Interviewer: The site centres on a valine that the target presents from a loop, a greasy side chain next to a polar glutamine. The target is a SEA domain-containing protein from Spiruromorpha, possibly just one domain of it, and the binder is a 69-residue minibinder.

Target sequence: MILVPSLFTATTFLAVYRFIINFTDLPYSNELRNPYTKQYIRISRQISNAFKNILASLPGQHNISIIGYRYQQVLGTLVTIEVTSRKAEPKLRKIIEKAIRTGYIGGYAVGFDGFEYYTLKGH

Starting design: SLAGQLDRFRRHHEENRRDAAAATSPGDKGAVAHRRKTGITLLRRLTRAAADDPPLRRRAQALLREVKS

In silico complex, binder last:
Amino acid sequence: MILVPSLFTATTFLAVYRFIINFTDLPYSNELRNPYTKQYIRISRQISNAFKNILASLPGQHNISIIGYRYQQVLGTLVTIEVTSRKAEPKLRKIIEKAIRTGYIGGYAVGFDGFEYYTLKGH
Amino acid sequence: SLAGQLDRFRRHHEENRRDAAAATSPGDKGAVAHRRKTGITLLRRLTRAAADDPPLRRRAQALLREVKS
């Protein structure tokens, strides 16, 4: 059974998708530079929970990670989010874009200015 | 660059105008209104950031007037 991690590596598909999304009314603070602050943990939980709900219609399990927060002049707070999936998710970008088009993620106003999307890992 | 950001804001405005013309549901209309409000907020920030570039600031102010109209 200990060699099962080797089998998981051989048969496990892991797709990683990175989003950079402008949270236009999320104030940027020094606390958001440090992942151990109460503010960082609270806001990251709010955003990751919102992403889980957005993705609830996709079959399978998805891991949501808040990678960090960055300030960009004019835009404000840019949040980097990674979604990890056991399989390719070709609809993922469109689902997230639809959520941004509603104007809110996790109660925060969001927009397409500064939006970036990457596939970091996949087949 | 601020000029590149302004170009992107113009493209988003044009897309939002098209979405506004096509919007039929309350949800779609609400999203269009929200994106317009967000665009106004960001254009005001860009206008302030361009204080030392009067031609760019004037371009930003012109787009802001278009979005608000």
């Amino acid at each position: 059974m200990i060699l099962v991690p080797s089998l998981f590596t051989a048969t496990t598909f892991l797709a990683v998708y990175r989003f950079i999304i402008n949270f236009t009314d999320l104030p940027y603070s020094n606390e958001l530079r440090n992942p151990y602050t109460k503010q960082y943990i609270r806001i990251s939980r709010q955003i990751s929970n919102a992403f889980k709900n957005i993705l609830a219609s996709l079959p399978g399990q998805h891991n949501i990670s808040i990678i960090g927060y960055r300030y960009q002049q004019v835009l404000g707070t840019l949040v980097t989010i990674e979604v990890t999936s056991r399989k390719a998710e070709p609809k993922l970008r469109k689902i997230i874009e639809k959520a941004i088009r509603t104007g809110y993620i996790g109660g925060y106003a969001v927009g397409f200015d500064g939006f970036e999307y990457y596939t970091l890992k996949g087949h | 660059s601020l000029a590149g950001q302004l170009d992107r804001f113009r493209r988003h405005h044009e897309e939002n105008r098209r979405d506004a013309a096509a919007a039929t549901s309350p949800g779609d209309k609400g999203a269009v209104a929200h994106r317009r409000k967000t665009g106004i907020t960001l254009l005001r920030r860009l206008t302030r950031a361009a204080a030392d570039d009067p031609p760019l600031r004037r371009r930003a102010q012109a787009l802001l007037r278009e979005v608000k109209s």

How do they meet?

Designer: The binder's first and second helices both reach that valine, target Val74. The first also meets target Asp113, while the second stretches from target Gln73, past Thr24, to Arg101 through Tyr104. Every structure and binding outcome here comes from prediction, not measurement.

Interviewer: With the starting design as the reference, what does F9L/A31L do?

Designer: It is expected to reduce affinity sharply. Binder Phe9, in the first helix, lies against target Val74, Leu75 and Asp113, and Ala31, in the second, touches Thr102. Leucine may underfill the former space or crowd the latter, but no reliable pose emerges to show which.

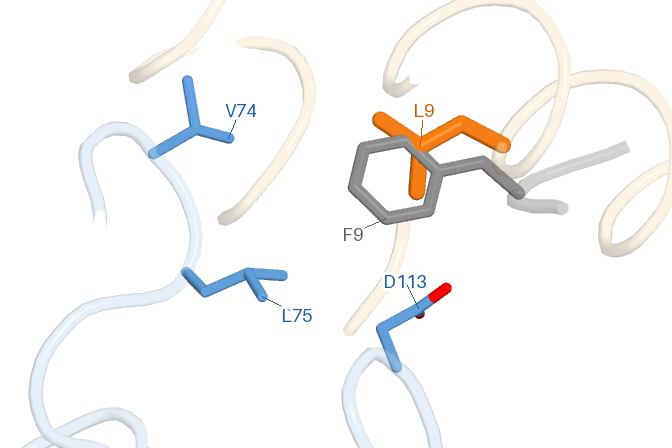
F9L beside target Val74, Leu75 and Asp113, with the old side chain gray, the new one orange and target residues blue. The close-ups each come from a single predicted structure, whose polar contacts are dashed; only those that persist from model to model count as bonds in the text.

Interviewer: And F9I/L46I?

Designer: It scores far below the reference, with no dependable placement. Binder Phe9 and Leu46 meet target Val74 from opposite helices. Isoleucine is also hydrophobic, but branches near the backbone, so shape may matter as well as greasiness.

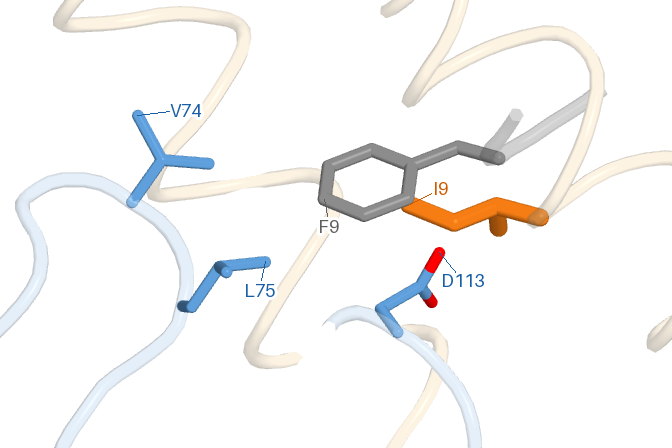
F9I near target Val74, Leu75 and Asp113.

Interviewer: What about A31L/A49Q?

Designer: Predicted binding is greatly reduced. These second-helix alanines rest against target Thr102 and Gln73, respectively. Longer side chains might not fit, though the pose is too uncertain to tell.

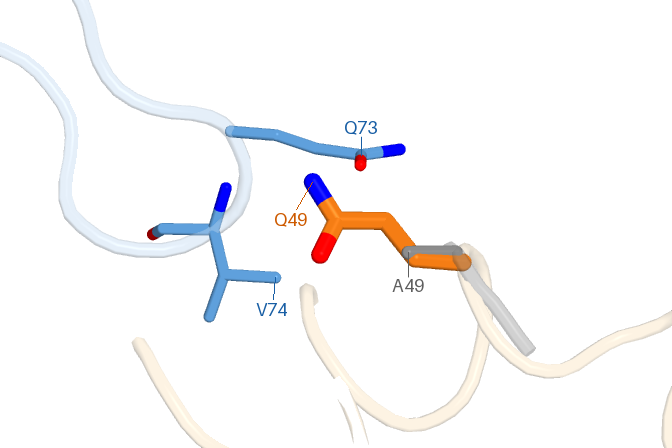
A49Q overlaid on the reference pose, near target Gln73 and Val74.

Interviewer: How does F9W/A49G fare?

Designer: The modelled interface deteriorates severely, leaving no settled arrangement. Tryptophan enlarges the ring beside target Val74, while glycine removes the methyl touching Gln73 and tends to loosen helices. Either could be responsible.

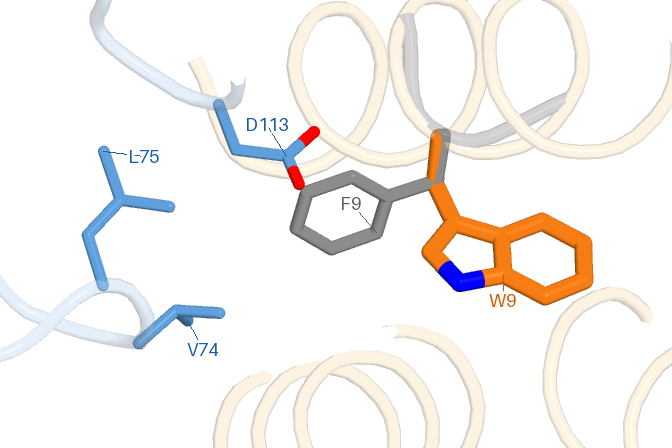
F9W overlaid on the reference pose, near target Val74, Leu75 and Asp113.

Interviewer: And L46F/A49D?

Designer: This is expected to be a much weaker binder. A rigid ring replaces the leucine against target Val74, and a charge replaces the methyl against Gln73. Both might disturb close packing, but their new contacts are unresolved.

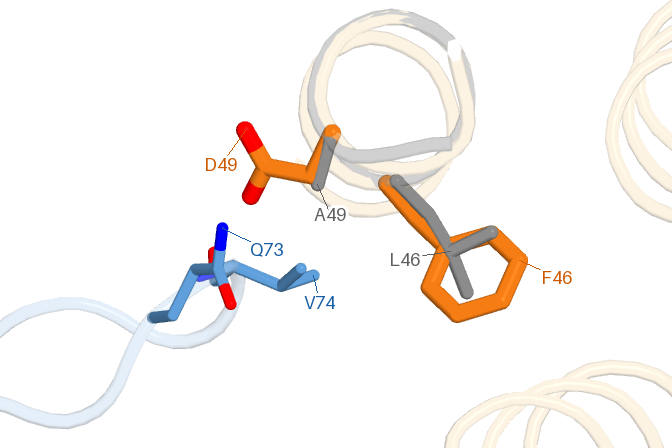
A49D/L46F overlaid on the reference pose, near target Gln73 and Val74.

Interviewer: What happens with Q5L/A31S?

Designer: Predicted binding is improved, and this becomes the reference. In the first helix, Leu5 gives up glutamine's hydrogen bond to the target Gln73 backbone but stays against Val74, a natural partner for leucine. Ser31 keeps touching Thr102 and adds a hydrogen bond to its backbone. Elsewhere, binder Arg8 gains a salt bridge to target Asp113, Leu42 trades target Leu75 for Thr24, and His12 leaves target Phe112. Either substitution could account for the gain.

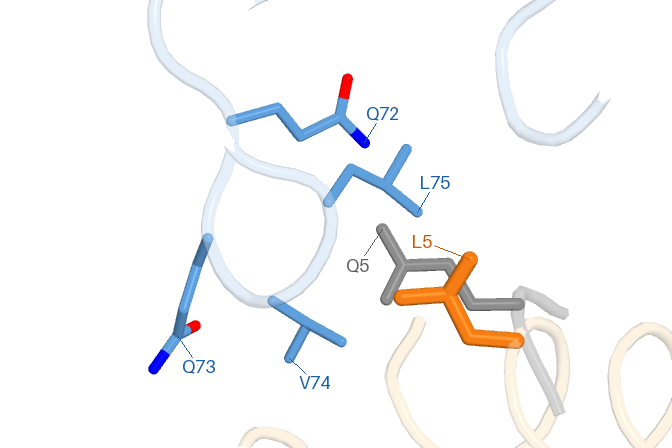
Q5L beside target Gln72, Gln73, Val74 and Leu75.

Interviewer: From there, what of H34E/R35W/R45M?

Designer: It scores far below the new reference. Along the second helix, His34 hydrogen-bonds to target Gly103 and Tyr104, Arg35 to the backbone of Arg101, and Arg45 to the backbones of Thr24, Val74 and Leu75. The replacements are poorly equipped to reproduce that network, which may be why no pose holds.

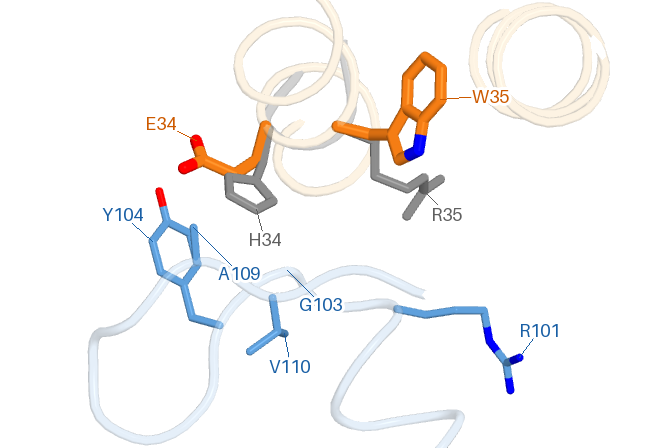
H34E/R35W overlaid on the reference pose, near target Arg101, Gly103 and Tyr104.

Interviewer: And L5F/R45T/A49L?

Designer: The modelled interface deteriorates badly and has no trustworthy geometry. Threonine is probably too short to reach the target backbone as Arg45 does, and the other substitutions add bulk beside Val74 and Gln73.

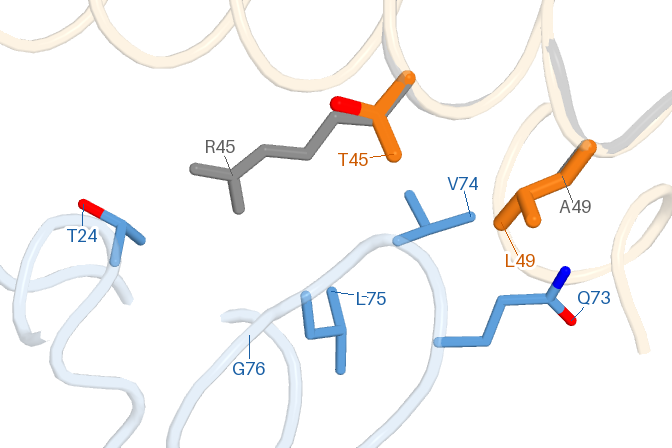
R45T/A49L overlaid on the reference pose, near target Thr24, Gln73, Val74 and Leu75.

Interviewer: What does F9I/R45M give?

Designer: A large drop in predicted binding, with no clear docking. Methionine has much of arginine's length but cannot donate its hydrogen bonds. Since the Phe9 ring also disappears from beside target Val74, the loss cannot be assigned to Arg45 alone.

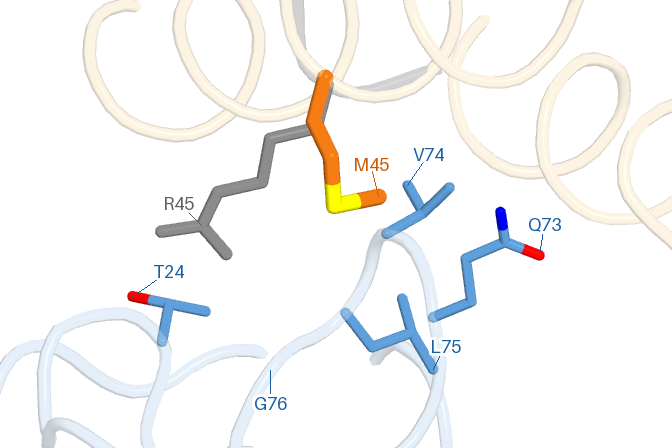
R45M overlaid on the reference pose, near target Thr24, Val74 and Leu75.

Interviewer: How about L2M/L5F/R45D?

Designer: That is expected to reduce affinity greatly. Binder Leu2, early in the first helix, only grazes target Gln73 and Val74, while Leu5 rests on Val74. Aspartate at 45 could repel the backbone oxygens that arginine would suit, though the model offers no firm pose to check.

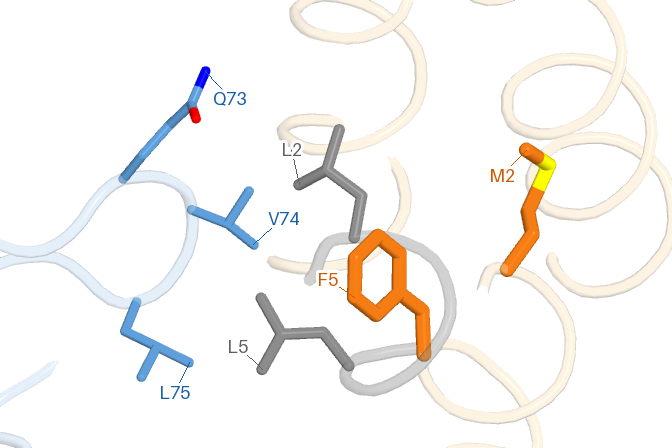
L5F/L2M overlaid on the reference pose, near target Gln73, Val74 and Leu75.

Interviewer: And R8E/L42V?

Designer: It scores well below the reference, a large loss without a credible pose. Glutamate turns the first helix's salt bridge with target Asp113 into a potential repulsion. In the second helix, valine may fall short of Thr24, which Leu42 touches.

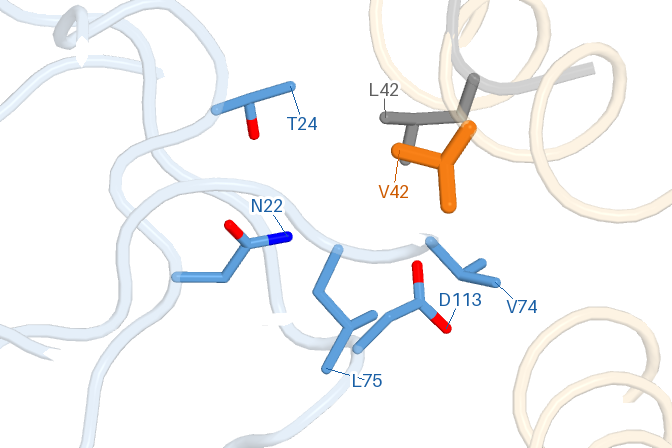
L42V near target Asn22, Thr24, Leu75 and Asp113.

Interviewer: What follows from H34Y/L42G/L46N?

Designer: Predicted binding falls steeply, and the placement becomes uncertain. Glycine removes the side chain against target Thr24, asparagine puts a polar group by Val74, and tyrosine may be too large for histidine's place by Gly103 and Tyr104.

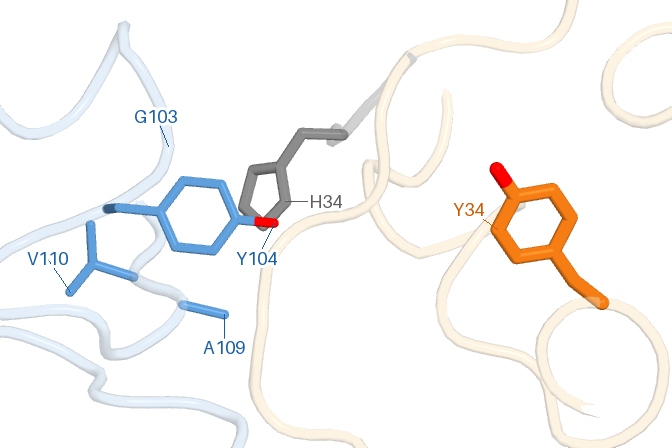
H34Y overlaid on the reference pose, near target Gly103, Tyr104 and Ala109.

Interviewer: And L2N/L46K/A49L?

Designer: A far weaker binder is expected. Asparagine and lysine make the surroundings of target Val74 more polar, and leucine adds bulk at Gln73. Burying lysine's charge could be costly, but without a stable pose that remains an inference.

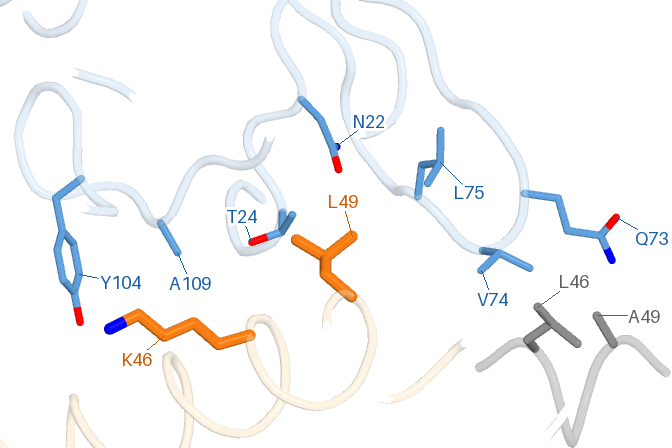
L46K/A49L overlaid on the reference pose, near target Gln73, Val74 and Leu75.

Interviewer: Where does L5V/H12K/L42F land?

Designer: Far below the reference, with its contacts undetermined. Valine shortens the side chain at target Val74, and phenylalanine enlarges the one at Thr24. Lysine could in principle replace the hydrogen bond from first-helix His12 to target Asp113, yet any such benefit fails to rescue the combination.

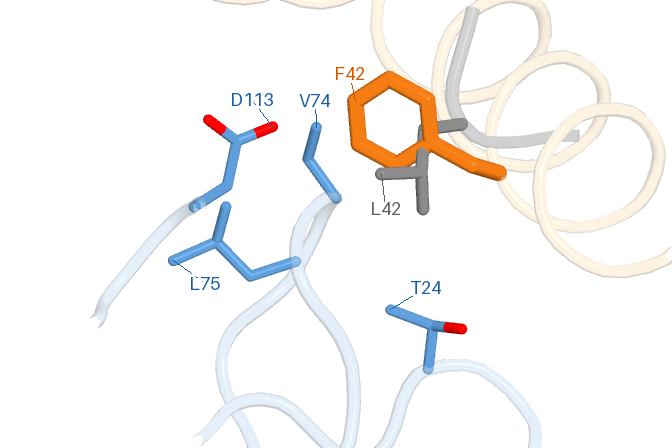
L42F near target Thr24, Val74, Leu75 and Asp113.

Interviewer: What about L2F/S31G/A49Y?

Designer: Predicted binding is reduced. Phe2 and Tyr49 both settle against target Gln73 and Val74, and Tyr49 hydrogen-bonds to Tyr71, so a large residue can fit at 49. Binder Leu42 also reaches target Leu75 and Asp113. However, Gly31 loses serine's hold on Thr102 and merely brushes Arg101. The Arg8 salt bridge goes too, as do binder His34's bond to Tyr104 and Thr38's contact with Thr24. Those losses may outweigh the gains.

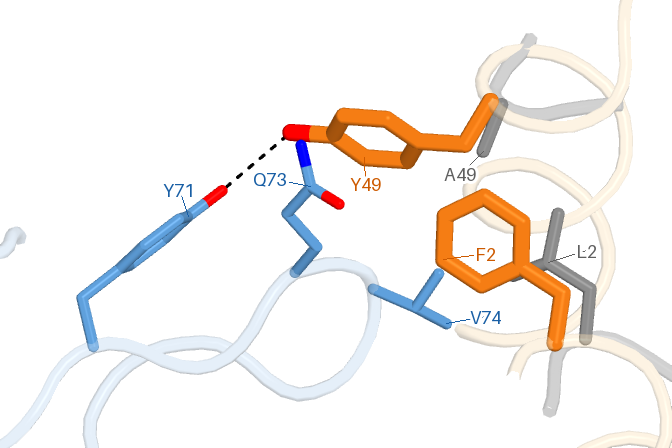
A49Y/L2F beside target Tyr71, Gln73 and Val74.

Interviewer: And H34L/T38L/L46I?

Designer: The modelled interface deteriorates drastically, with no convincing pose. Leucine cannot make His34's hydrogen bonds to target Gly103 and Tyr104. The other substitutions reshape the second helix's contacts with Thr24 and Val74, so the cause is ambiguous.

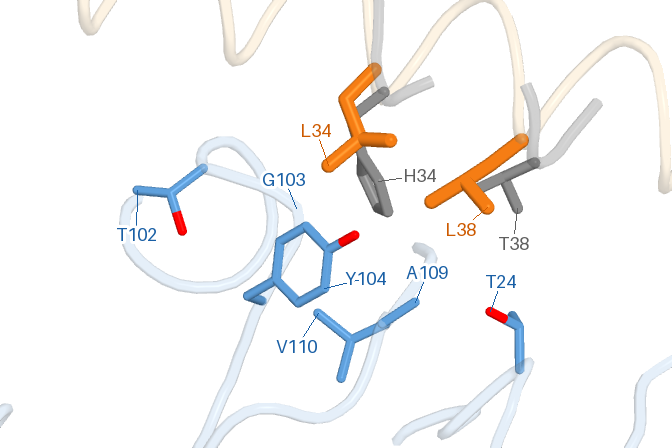
H34L/T38L near target Thr24, Gly103, Tyr104 and Ala109.

Interviewer: How does L2F/R35F/L42K turn out?

Designer: It scores below the reference. Lys42 hydrogen-bonds to target Asn22 and forms a salt bridge with Asp113, but binder Arg8 loses its own, perhaps through competition. Phe2 touches Val74, and Phe35 leans on Arg101 without arginine's bond to its backbone. Binder His34 trades its Tyr104 bond for one to the Val110 backbone, and Ser31 loses its packing with Thr102. The new contacts appear to come at the expense of existing ones.

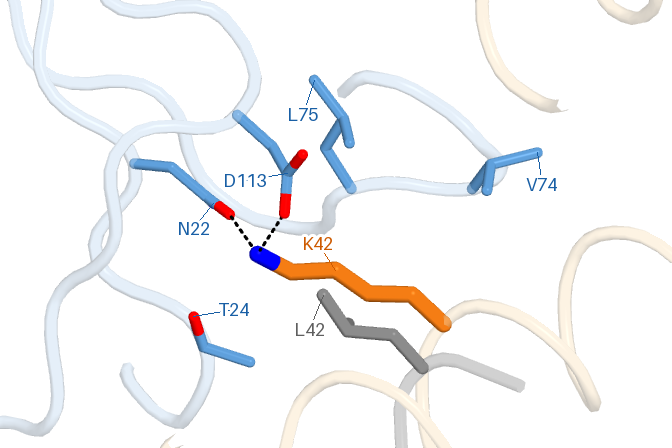
L42K beside target Asn22, Thr24, Leu75 and Asp113.

Interviewer: And D7E/H34R/T47I?

Designer: This is expected to enhance affinity greatly, and it becomes the reference. Arg34 stays against target Gly103 and Tyr104, gives up histidine's hydrogen bonds there and its Ala109 contact, and bonds to the Thr102 backbone. A long, flexible donor plausibly suits the exposed backbone oxygens at this helix end. Target Leu75 also exchanges binder Phe9 for Leu42. Positions 7 and 47, in the first and second helices, have no lasting target contact before or after. Arg34 is thus the likeliest contributor, but the others could act through the binder's fold.

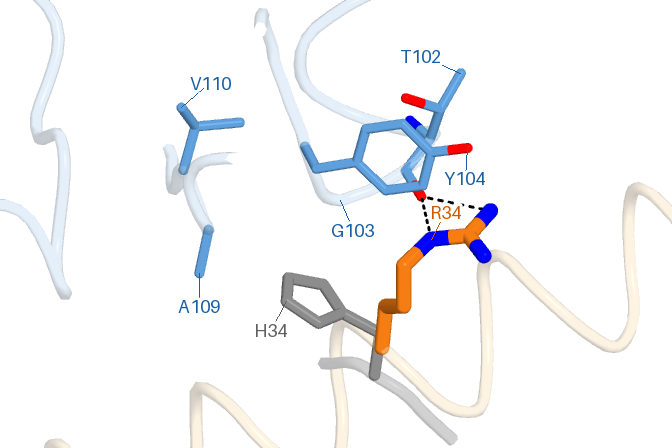
H34R beside target Thr102, Gly103, Tyr104 and Ala109.

Interviewer: What does S31N/R34T/T38H do?

Designer: Predicted binding is sharply reduced. Asn31 still touches target Thr102, and Thr34 still meets Gly103 and Tyr104, but arginine's bond to the Thr102 backbone is gone. His38 contacts Gly103 and Ala109, whereas threonine touched Thr24. Losing the bond, the Thr24 contact or both could explain the drop.

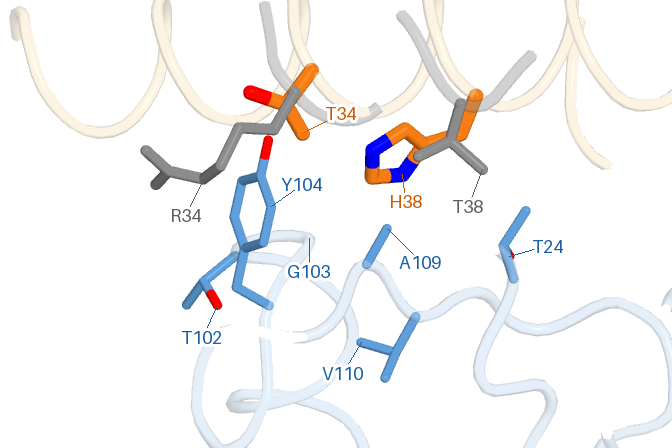
R34T/T38H near target Thr24, Thr102, Gly103 and Tyr104.

Interviewer: Which design is best overall?

Designer: The one carrying Q5L/D7E/A31S/H34R/T47I, which scores far above the start and has a confidently modelled interface.

Final design: SLAGLLERFRRHHEENRRDAAAATSPGDKGSVARRRKTGITLLRRLIRAAADDPPLRRRAQALLREVKS

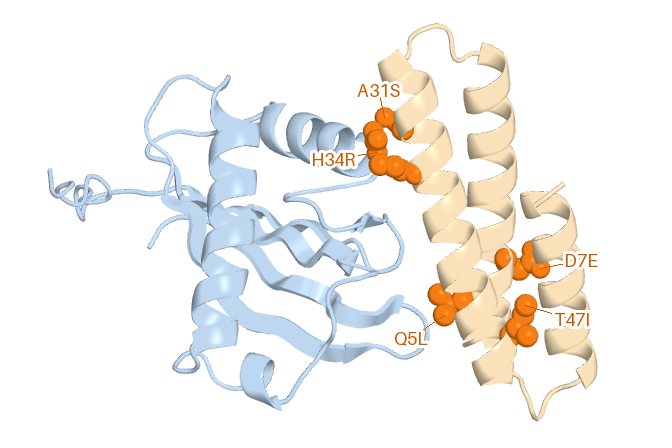
The final complex, with the target pale blue, the binder pale orange and side chains that differ from the start as orange spheres.

Interviewer: So what does this target want from a binder?

Designer: The predictions favor hydrophobic side chains around target Val74, supplied by binder Leu5, Phe9 and Leu46, with Leu42 against target Thr24 and Leu75. They also favor long hydrogen-bond donors that reach the target backbone: Arg45 to Thr24, Val74 and Leu75, Arg34 to Thr102, and Arg35 to Arg101, despite the like charge nearby.

The target's charges get complementary partners, with binder Arg8 and His12 at Asp113 and binder Asp19 at Arg101. Small residues complete the fit: binder Ser31 at Thr102, Thr38 at Thr24 and Ala49 at Gln73.

The predictions disfavor combinations that replace Phe9, put polar groups at 46, place an acid opposite Asp113, or strip the donors from 34 and 45. Every trial changes several residues, so these preferences are inferences, and added contacts deserve caution whenever they displace existing ones.